Student: The target is a GNAT family acetyltransferase from Ruminococcus: MRKNPASEVYDIPQYTYFEFGNTFTGSYGKLSYKIIPGENFTVQIWHSRLCSELADIEEEQTYPMTEDGFHEMLRWLETKAPTGK

The starting design is an 88-residue minibinder: DLALLEEVKGSKEFRELKAQLLDNLKQASSKEAKIRFVVRMLKRRVRIEPERTKIILAVLVSLEEEGYIEFSEEDRRDIMEIIRALEN

In silico complex, binder last:
Amino acid sequence: MRKNPASEVYDIPQYTYFEFGNTFTGSYGKLSYKIIPGENFTVQIWHSRLCSELADIEEEQTYPMTEDGFHEMLRWLETKAPTGK
Amino acid sequence: DLALLEEVKGSKEFRELKAQLLDNLKQASSKEAKIRFVVRMLKRRVRIEPERTKIILAVLVSLEEEGYIEFSEEDRRDIMEIIRALEN
């Protein structure tokens, strides 16, 4: 777990990481996700160990490339978290 | 370059962002592409997030002054537009 994750659920970097043009791929249980900065944030999810290039992307959403959009994206992604049971 | 940018250079946020960007540049496959990305995004964000734009622009200018990065002609034109937007 990173020292100061942006999400209470996911080990996701802070907004600054994405401001500098970095993509991030992570997992939570069986859920895999990728966050892509650009003109908008693009977040993709799938349920396999395959990388995003090989996986069937199950859902994709876009959000404004702003701090508010980042947190909105995190809230959406948190709704996708496995319940842990 | 501008007094506007100088006023943020003493802040904790400036120092933290500068260290983060410098570390990121060390790992980048292309420093030029990363700088191009950051400048383009600042241009889109300046009217939405002006204070954060000011701090990040100050970081970029500081790194250029210290010789860690170079701005392309396209970067320079965009930076001039960003500064104009911050002044209005």
């Amino acid at each position: 777990m990173r020292k100061n994750p942006a999400s209470e659920v996911y080990d996701i970097p802070q907004y600054t990481y994405f401001e500098f043009g970095n993509t991030f791929t992570g997992s939570y249980g069986k859920l895999s996700y990728k966050i892509i900065p650009g003109e908008n944030f693009t977040v993709q999810i799938w349920h396999s160990r395959l990388c995003s290039e090989l996986a069937d992307i199950e859902e994709e959403q876009t959000y404004p490339m702003t701090e508010d959009g980042f947190h909105e994206m995190l809230r959406w992604l948190e709704t996708k978290a496995p319940t842990g049971k | 370059d501008l007094a506007l940018l100088e006023e943020v250079k003493g802040s904790k946020e400036f120092r933290e962002l500068k260290a983060q960007l410098l570390d990121n540049l060390k790992q980048a496959s292309s420093k030029e592409a990363k700088i191009r990305f950051v400048v383009r995004m600042l241009k889109r964000r300046v009217r939405i997030e002006p204070e954060r734009t000011k701090i990040i622009l100050a970081v970029l200018v500081s790194l250029e002054e210290e010789g860690y990065i170079e701005f392309s002609e396209e970067d320079r034109r965009d930076i001039m537009e960003i500064i104009r937007a911050l002044e209005n």

Where do they meet?

Tutor: The site includes the target's helical residues Tyr15, Thr16, Glu19 and Phe20, and its loop residues Gly21, Asn22, Pro37 to Glu39, Met65 and Thr66. All structures and binding outcomes here are predictions, untested by experiment.

Student: The first round puts arginine in place of binder Leu21 and tyrosine in place of Arg45. What happens?

Tutor: Leu21 rests against target Phe20, while Arg45 hydrogen-bonds to target Tyr15 and forms a salt bridge with Glu19. The result is a large predicted loss, with no reliable placement of the binder. Putting charge into a hydrophobic contact or removing the salt bridge could be responsible.

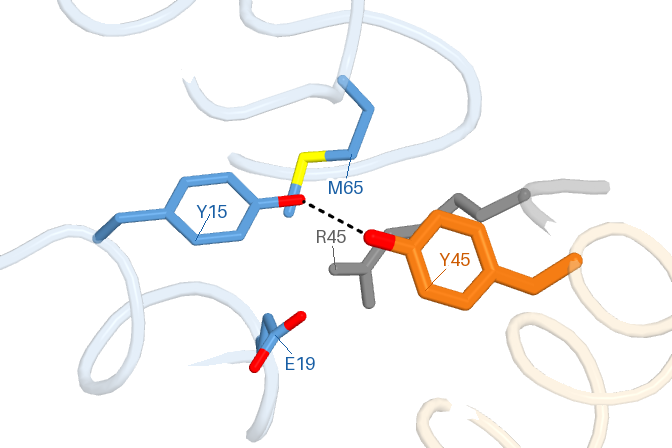
Tyrosine in place of Arg45 is shown near target Tyr15, Glu19 and Met65, with the old side chain gray, the new one orange and target residues blue. Throughout, dashed lines are the polar contacts of just the one model drawn; the text follows the consensus of the predictions, so the two can differ.

Student: What about leucine in place of Phe37 and asparagine in place of Arg40?

Tutor: Phe37, on helix 3, lies across target Phe20, Gly21, Pro37 and Gly38; Arg40 only grazes target Glu39. This variant is expected to be a much weaker binder, and its position is uncertain. Leucine may cover the glycine-rich surface less well than a flat ring, though the substitutions cannot be separated.

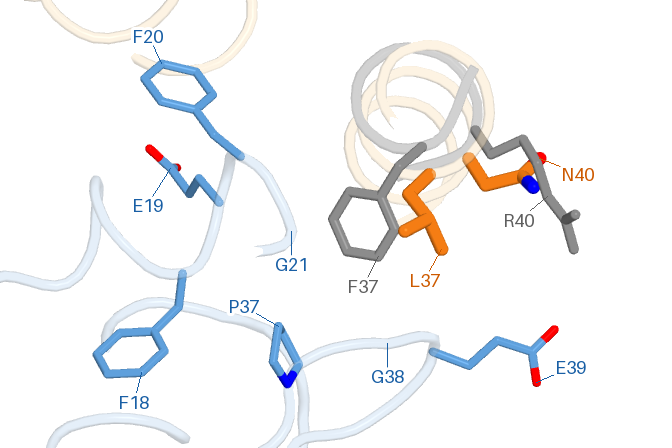
Leucine in place of Phe37 and asparagine in place of Arg40 appear by target Phe20, Gly21, Pro37 and Glu39.

Student: And leucine in place of Arg52?

Tutor: From helix 4, Arg52 touches target Tyr15, hydrogen-bonds to Thr16 and pairs with Glu19. The substitution is computed to be strongly unfavorable. No dependable complex emerges, probably because leucine can supply neither polar interaction.

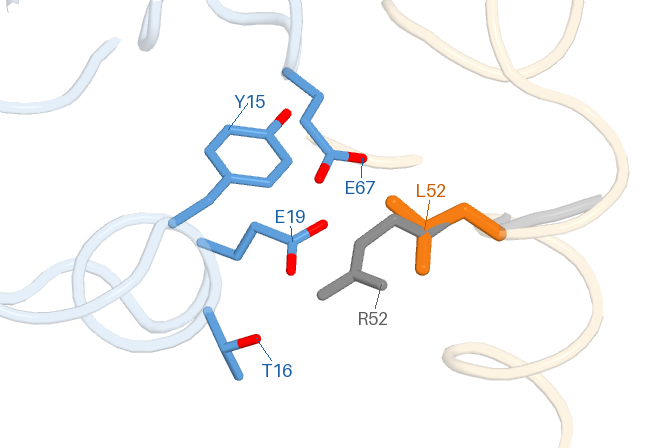
Leucine in place of Arg52 is overlaid on the earlier pose beside target Tyr15, Thr16 and Glu19.

Student: How does valine in place of Leu21 fare with glutamine in place of Glu49?

Tutor: Leu21 contacts target Phe20. Glu49, in a binder loop, touches target Thr66 and hydrogen-bonds to Tyr15 and the backbone of Glu67, close to that residue's negative charge. The pair is predicted to bind far more weakly, without a settled pose. Valine's shorter reach or glutamine's altered hydrogen bonding may outweigh any relief of repulsion.

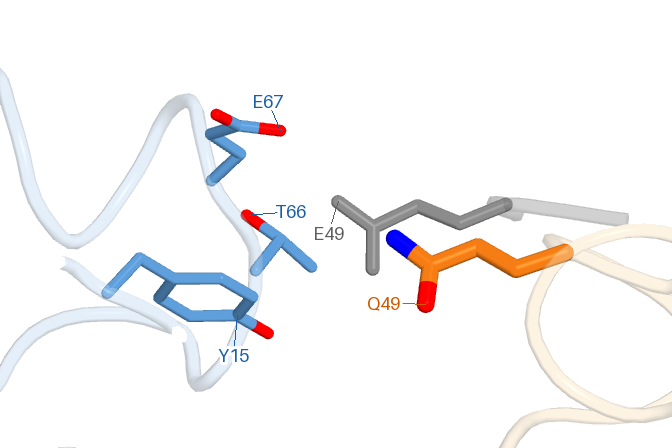
Glutamine in place of Glu49 is drawn with target Tyr15, Thr66 and Glu67.

Student: What of lysine in place of Asn24 and leucine in place of Val38?

Tutor: Both old residues touch target Phe20, and Asn24 hydrogen-bonds to target Asn22. By the model, this design is much less likely to bind. Its contacts cannot be trusted, but either longer side chain might crowd the target's ring.

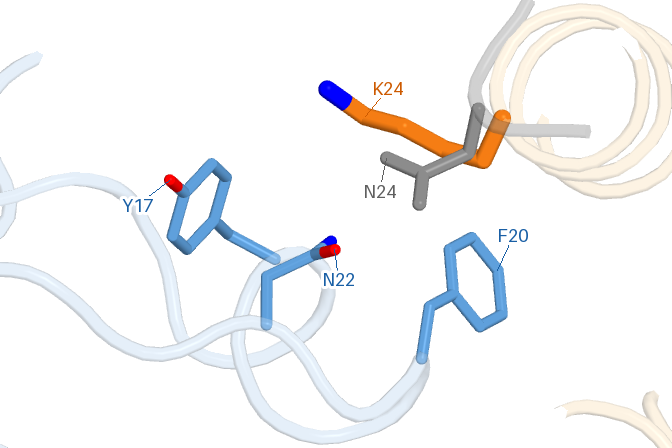
Lysine in place of Asn24 appears near target Tyr17, Phe20 and Asn22.

Student: And histidine in place of Leu17?

Tutor: Leu17, on helix 2, leans on target Thr16. This is a predicted loss, though milder than those so far. The binder's placement is uncertain; perhaps a polar ring fits there less well than leucine.

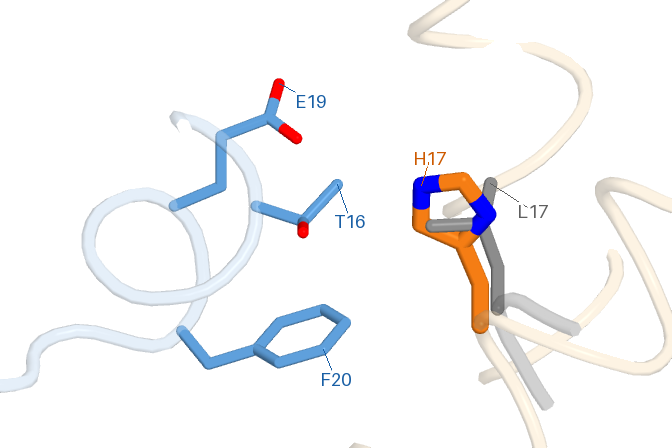
Histidine in place of Leu17 is shown with target Thr16, Glu19 and Phe20.

Student: What does methionine in place of Arg52 do?

Tutor: It replaces the arginine that engages target Tyr15, Thr16 and Glu19, and is expected to give a far weaker binder. Again no reliable pose appears. Taken with leucine, this suggests that a hydrophobic chain, even a long one, cannot substitute for charge and hydrogen-bond donors.

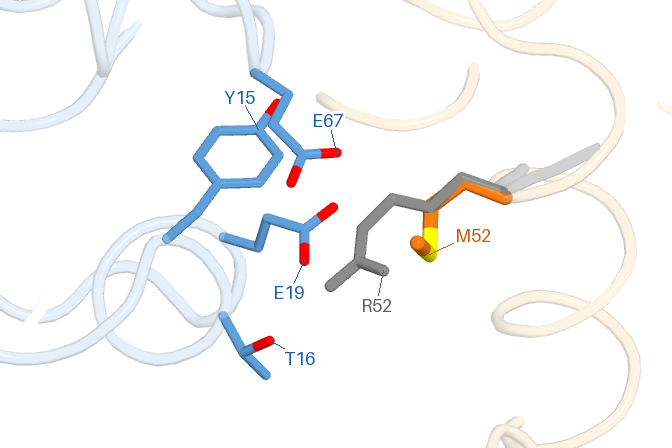
Methionine in place of Arg52 is laid onto the earlier pose near target Tyr15, Thr16 and Glu19.

Student: Next comes glutamine in place of Met41 with arginine in place of Glu49.

Tutor: Met41 only brushes target Met65, while Glu49 bonds to target Tyr15 and the Glu67 backbone. The predicted loss is large and the arrangement unresolved. Arginine might seem suited to an acidic neighbor, but its side chain cannot accept hydrogen bonds as glutamate does. The other substitution may also contribute.

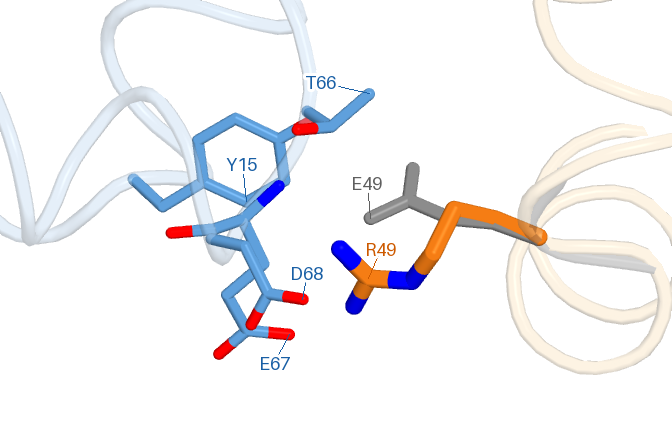
Arginine in place of Glu49 is superimposed on the earlier pose by target Tyr15, Thr66, Glu67 and Asp68.

Student: And serine in place of Asn24?

Tutor: Asn24, on helix 2, touches target Phe20 and bonds to Asn22. The variant is predicted to bind more tightly and replaces the starting design as the parent sequence. Serine keeps both contacts. Elsewhere, binder Gln20 meets target Thr16, binder Arg44 bonds to the backbone of target Gly38, and binder Glu49 is no longer close to the charge of target Glu67. A smaller polar residue may let the helices settle better.

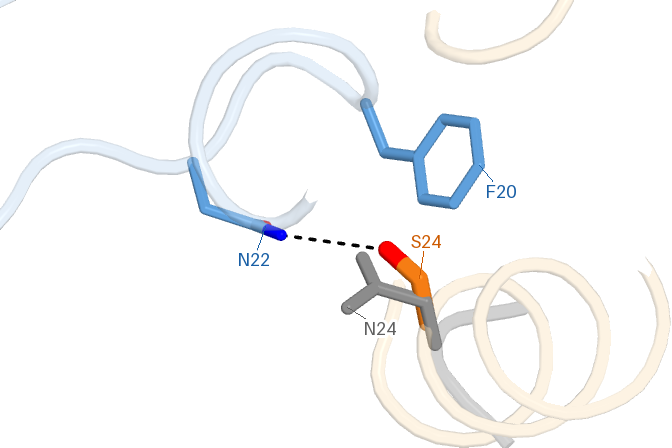
Serine in place of Asn24 is drawn beside target Phe20 and Asn22.

Student: On that parent sequence, what about phenylalanine in place of Arg45?

Tutor: Arg45 still bonds to target Tyr15 and pairs with Glu19. The substitution is computed to be highly unfavorable, leaving no trustworthy pose. A nonpolar ring presumably deprives those target groups of a partner without offering another.

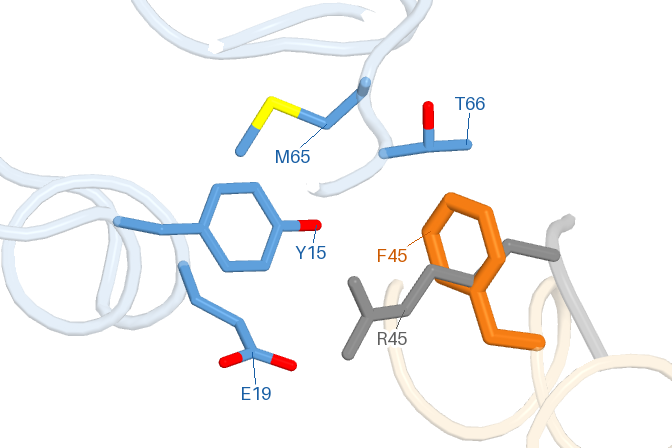
Phenylalanine in place of Arg45 appears with target Tyr15, Glu19, Met65 and Thr66.

Student: And phenylalanine in place of Met41 with histidine in place of Arg45?

Tutor: Met41 now rests on target Glu19, the salt-bridge partner of Arg45. A much weaker binder is expected, and its contacts are unclear. Phenylalanine has no hydrogen-bonding group, and histidine is short and mostly neutral, so the target's carboxylate may be poorly satisfied.

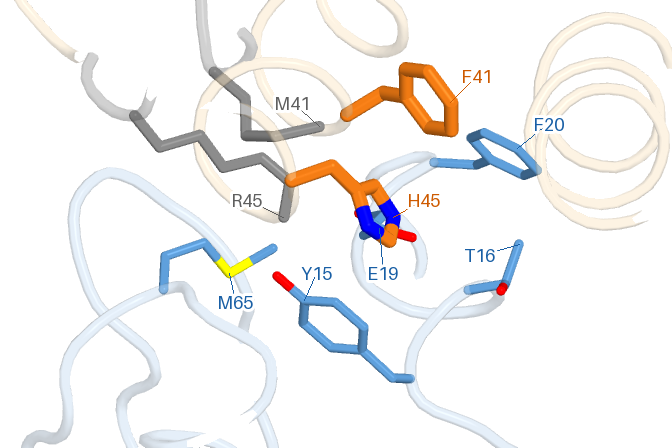
Phenylalanine in place of Met41 and histidine in place of Arg45 are overlaid on the earlier pose near target Tyr15, Glu19 and Met65.

Student: How about leucine in place of Arg45 and glutamine in place of Glu49?

Tutor: Both old residues bond to target Tyr15. Arg45 pairs with target Glu19, while Glu49 sits near that same charge and reaches target Thr66 and Glu67. The round brings a large predicted loss, with no convincing complex. Removing arginine's polar contacts without replacement could suffice, though glutamine's share is unknown.

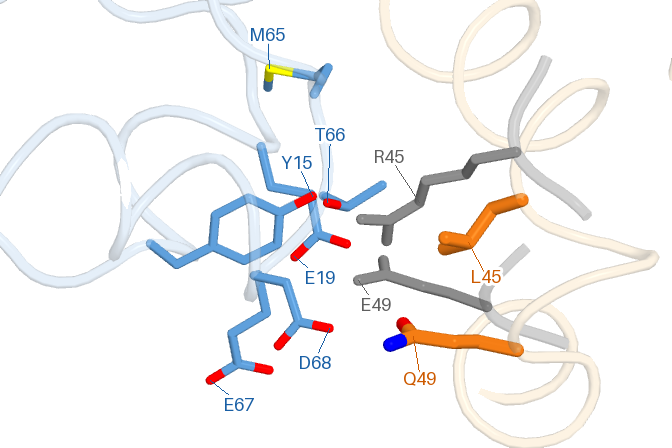
Leucine in place of Arg45 and glutamine in place of Glu49 are shown by target Tyr15, Glu19, Thr66 and Glu67.

Student: What follows from isoleucine in place of Val38?

Tutor: Val38, on helix 3, sits against target Phe20. This is a predicted gain, carried into the parent sequence. Isoleucine keeps the contact, and its extra carbon may fill the space better. Binder Ile48 regains contact with target Thr66, although binder Gln20 leaves target Thr16 and binder Glu49 again approaches the charge of target Glu67.

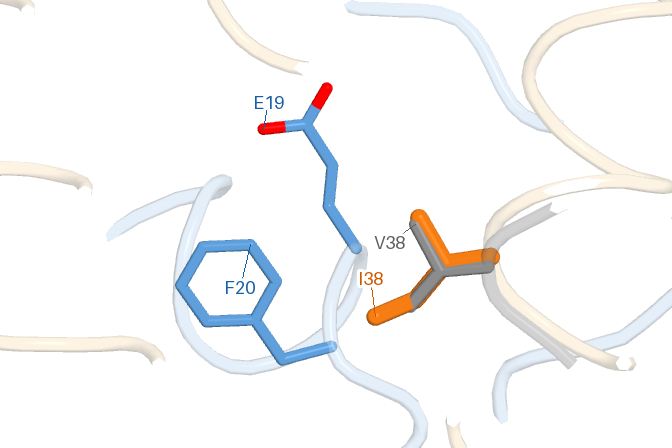
Isoleucine in place of Val38 is drawn next to target Glu19 and Phe20.

Student: And tyrosine in place of Met41 with glutamine in place of Arg45?

Tutor: Met41 lies against target Glu19 and Met65; Arg45 bonds to target Tyr15 and pairs with Glu19. This design is expected to be a stronger binder and becomes the parent sequence. Tyr41 keeps methionine's packing and hydrogen-bonds to target Tyr15 and Glu19, while Gln45 only skims the surface. Binder Leu17 and Ile48 lose their packing, and binder Glu49 its bond to target Tyr15. Tyrosine's hydroxyl plausibly takes over arginine's polar role, which phenylalanine could not do, but neither substitution is tested alone.

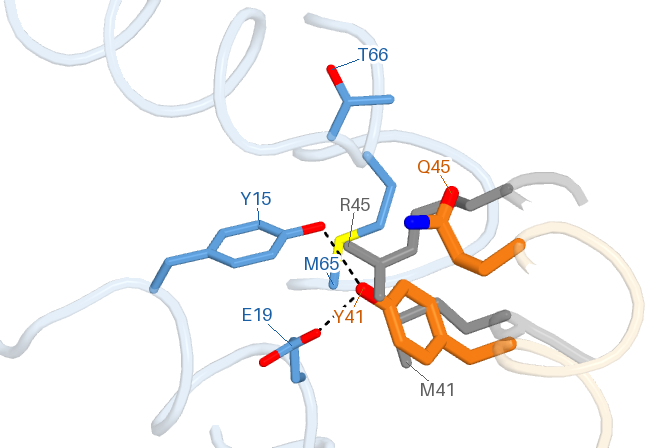
Tyrosine in place of Met41 and glutamine in place of Arg45 appear with target Tyr15, Glu19, Met65 and Thr66.

Student: What about alanine in place of Leu17 and arginine in place of Lys34?

Tutor: Leu17 now just grazes target Thr16 and Phe20. Lys34 bonds to target Asn22 and the Phe20 backbone. The pair is predicted to bind more weakly. Arg34 keeps both bonds and adds contact with target Gly21, while Ala17 hardly reaches target Phe20. Binder Gln20 and Ser24 gain contacts, but Arg52 loses its bond to target Thr16 and its packing against Glu19. That may outweigh the gains, though which substitution causes it is unclear.

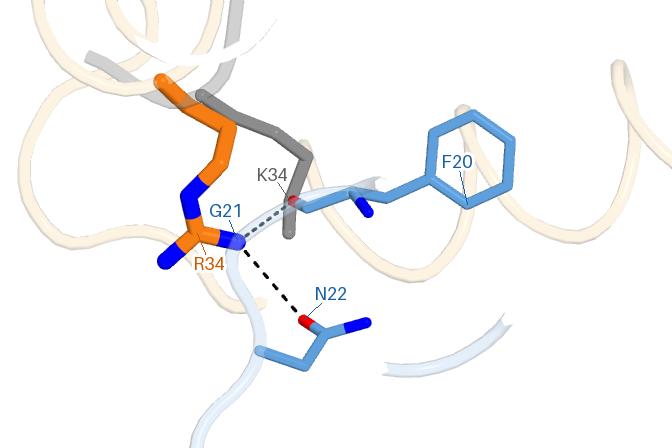
Arginine in place of Lys34 is shown beside target Phe20, Gly21 and Asn22.

Student: And glutamine in place of Phe37?

Tutor: Phe37 still covers target Phe20, Gly21, Pro37 and Gly38. The model makes this variant far less likely to bind and cannot place it reliably. A flexible amide is probably a poor substitute for a broad nonpolar face.

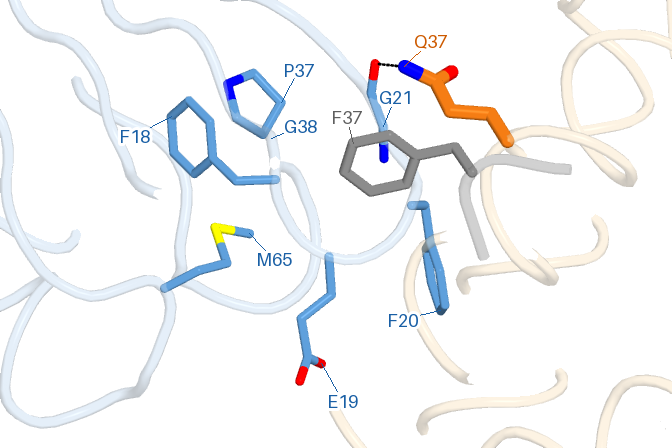
Glutamine in place of Phe37 appears among target Phe20, Gly21, Pro37 and Gly38.

Student: What does alanine in place of Arg40 do?

Tutor: Arg40 now forms a salt bridge with target Glu39. Predicted binding is essentially unchanged, and the parent sequence stays. Alanine makes no lasting target contact, so the bridge seems to add little, as is common for charge pairs exposed to water.

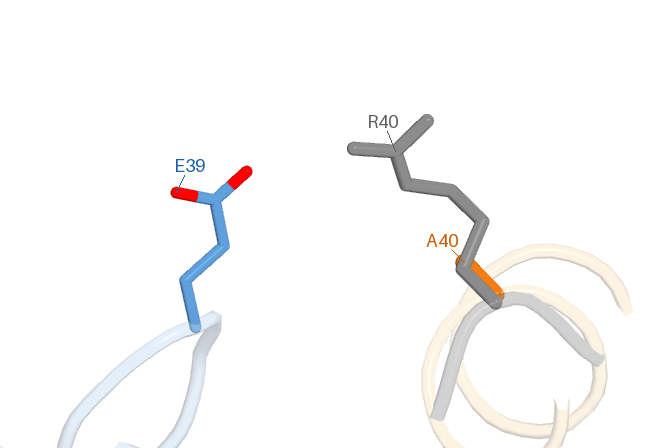
Alanine in place of Arg40 is drawn with target Glu39.

Student: And serine in place of Phe37?

Tutor: This removes the ring spanning target Phe20, Gly21, Pro37 and Gly38, and is computed to be very unfavorable. No clear pose results. Serine is probably too small and polar to cover that patch.

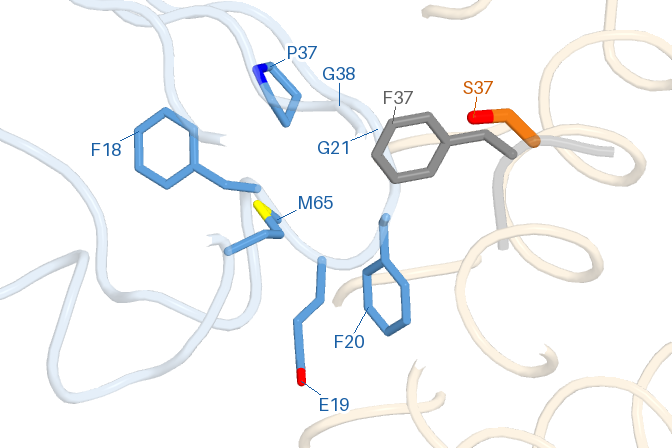
Serine in place of Phe37 is shown near target Phe20, Gly21, Pro37 and Gly38.

Student: Which design comes out best overall?

Tutor: It has serine in place of Asn24, isoleucine in place of Val38, tyrosine in place of Met41 and glutamine in place of Arg45. Its interface is confidently modelled, and it is predicted to bind far more tightly than the starting design: DLALLEEVKGSKEFRELKAQLLDSLKQASSKEAKIRFIVRYLKRQVRIEPERTKIILAVLVSLEEEGYIEFSEEDRRDIMEIIRALEN

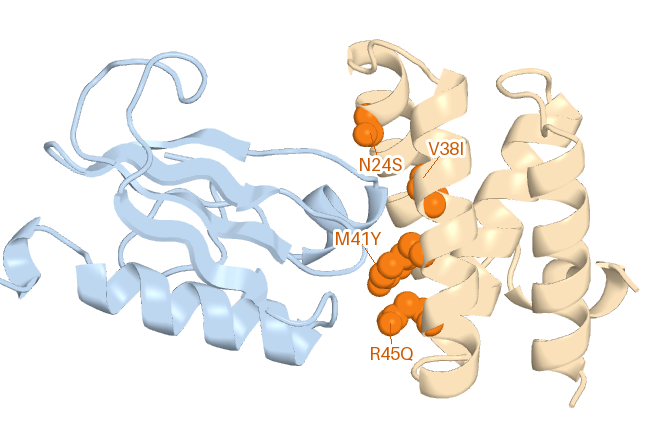
The whole final complex shows the target pale blue, the binder pale orange and side chains that differ from the start as orange spheres.

Student: So what does this target want from a binder?

Tutor: The predictions favor hydrophobic packing around target Phe20, supplied by binder Leu21, Ile38 and Phe37, whose ring also covers target Gly21, Pro37 and Gly38. Alongside, a small polar residue at binder position 24 and lysine at 34 hydrogen-bond to target Asn22.

They also favor polar partners for target Tyr15, Thr16 and Glu19: arginine at binder position 52, plus either arginine at 45 or, better, tyrosine at 41 with glutamine at 45. Binder Arg44 contacts target Gly38 and Glu39 but is never varied, while the salt bridge from binder Arg40 appears dispensable.

By the model, the things to avoid in the binder are smaller polar residues at 37, hydrophobic ones at 52, histidine at 17, and removing Arg45 without giving target Tyr15 and Glu19 another hydrogen-bonding partner.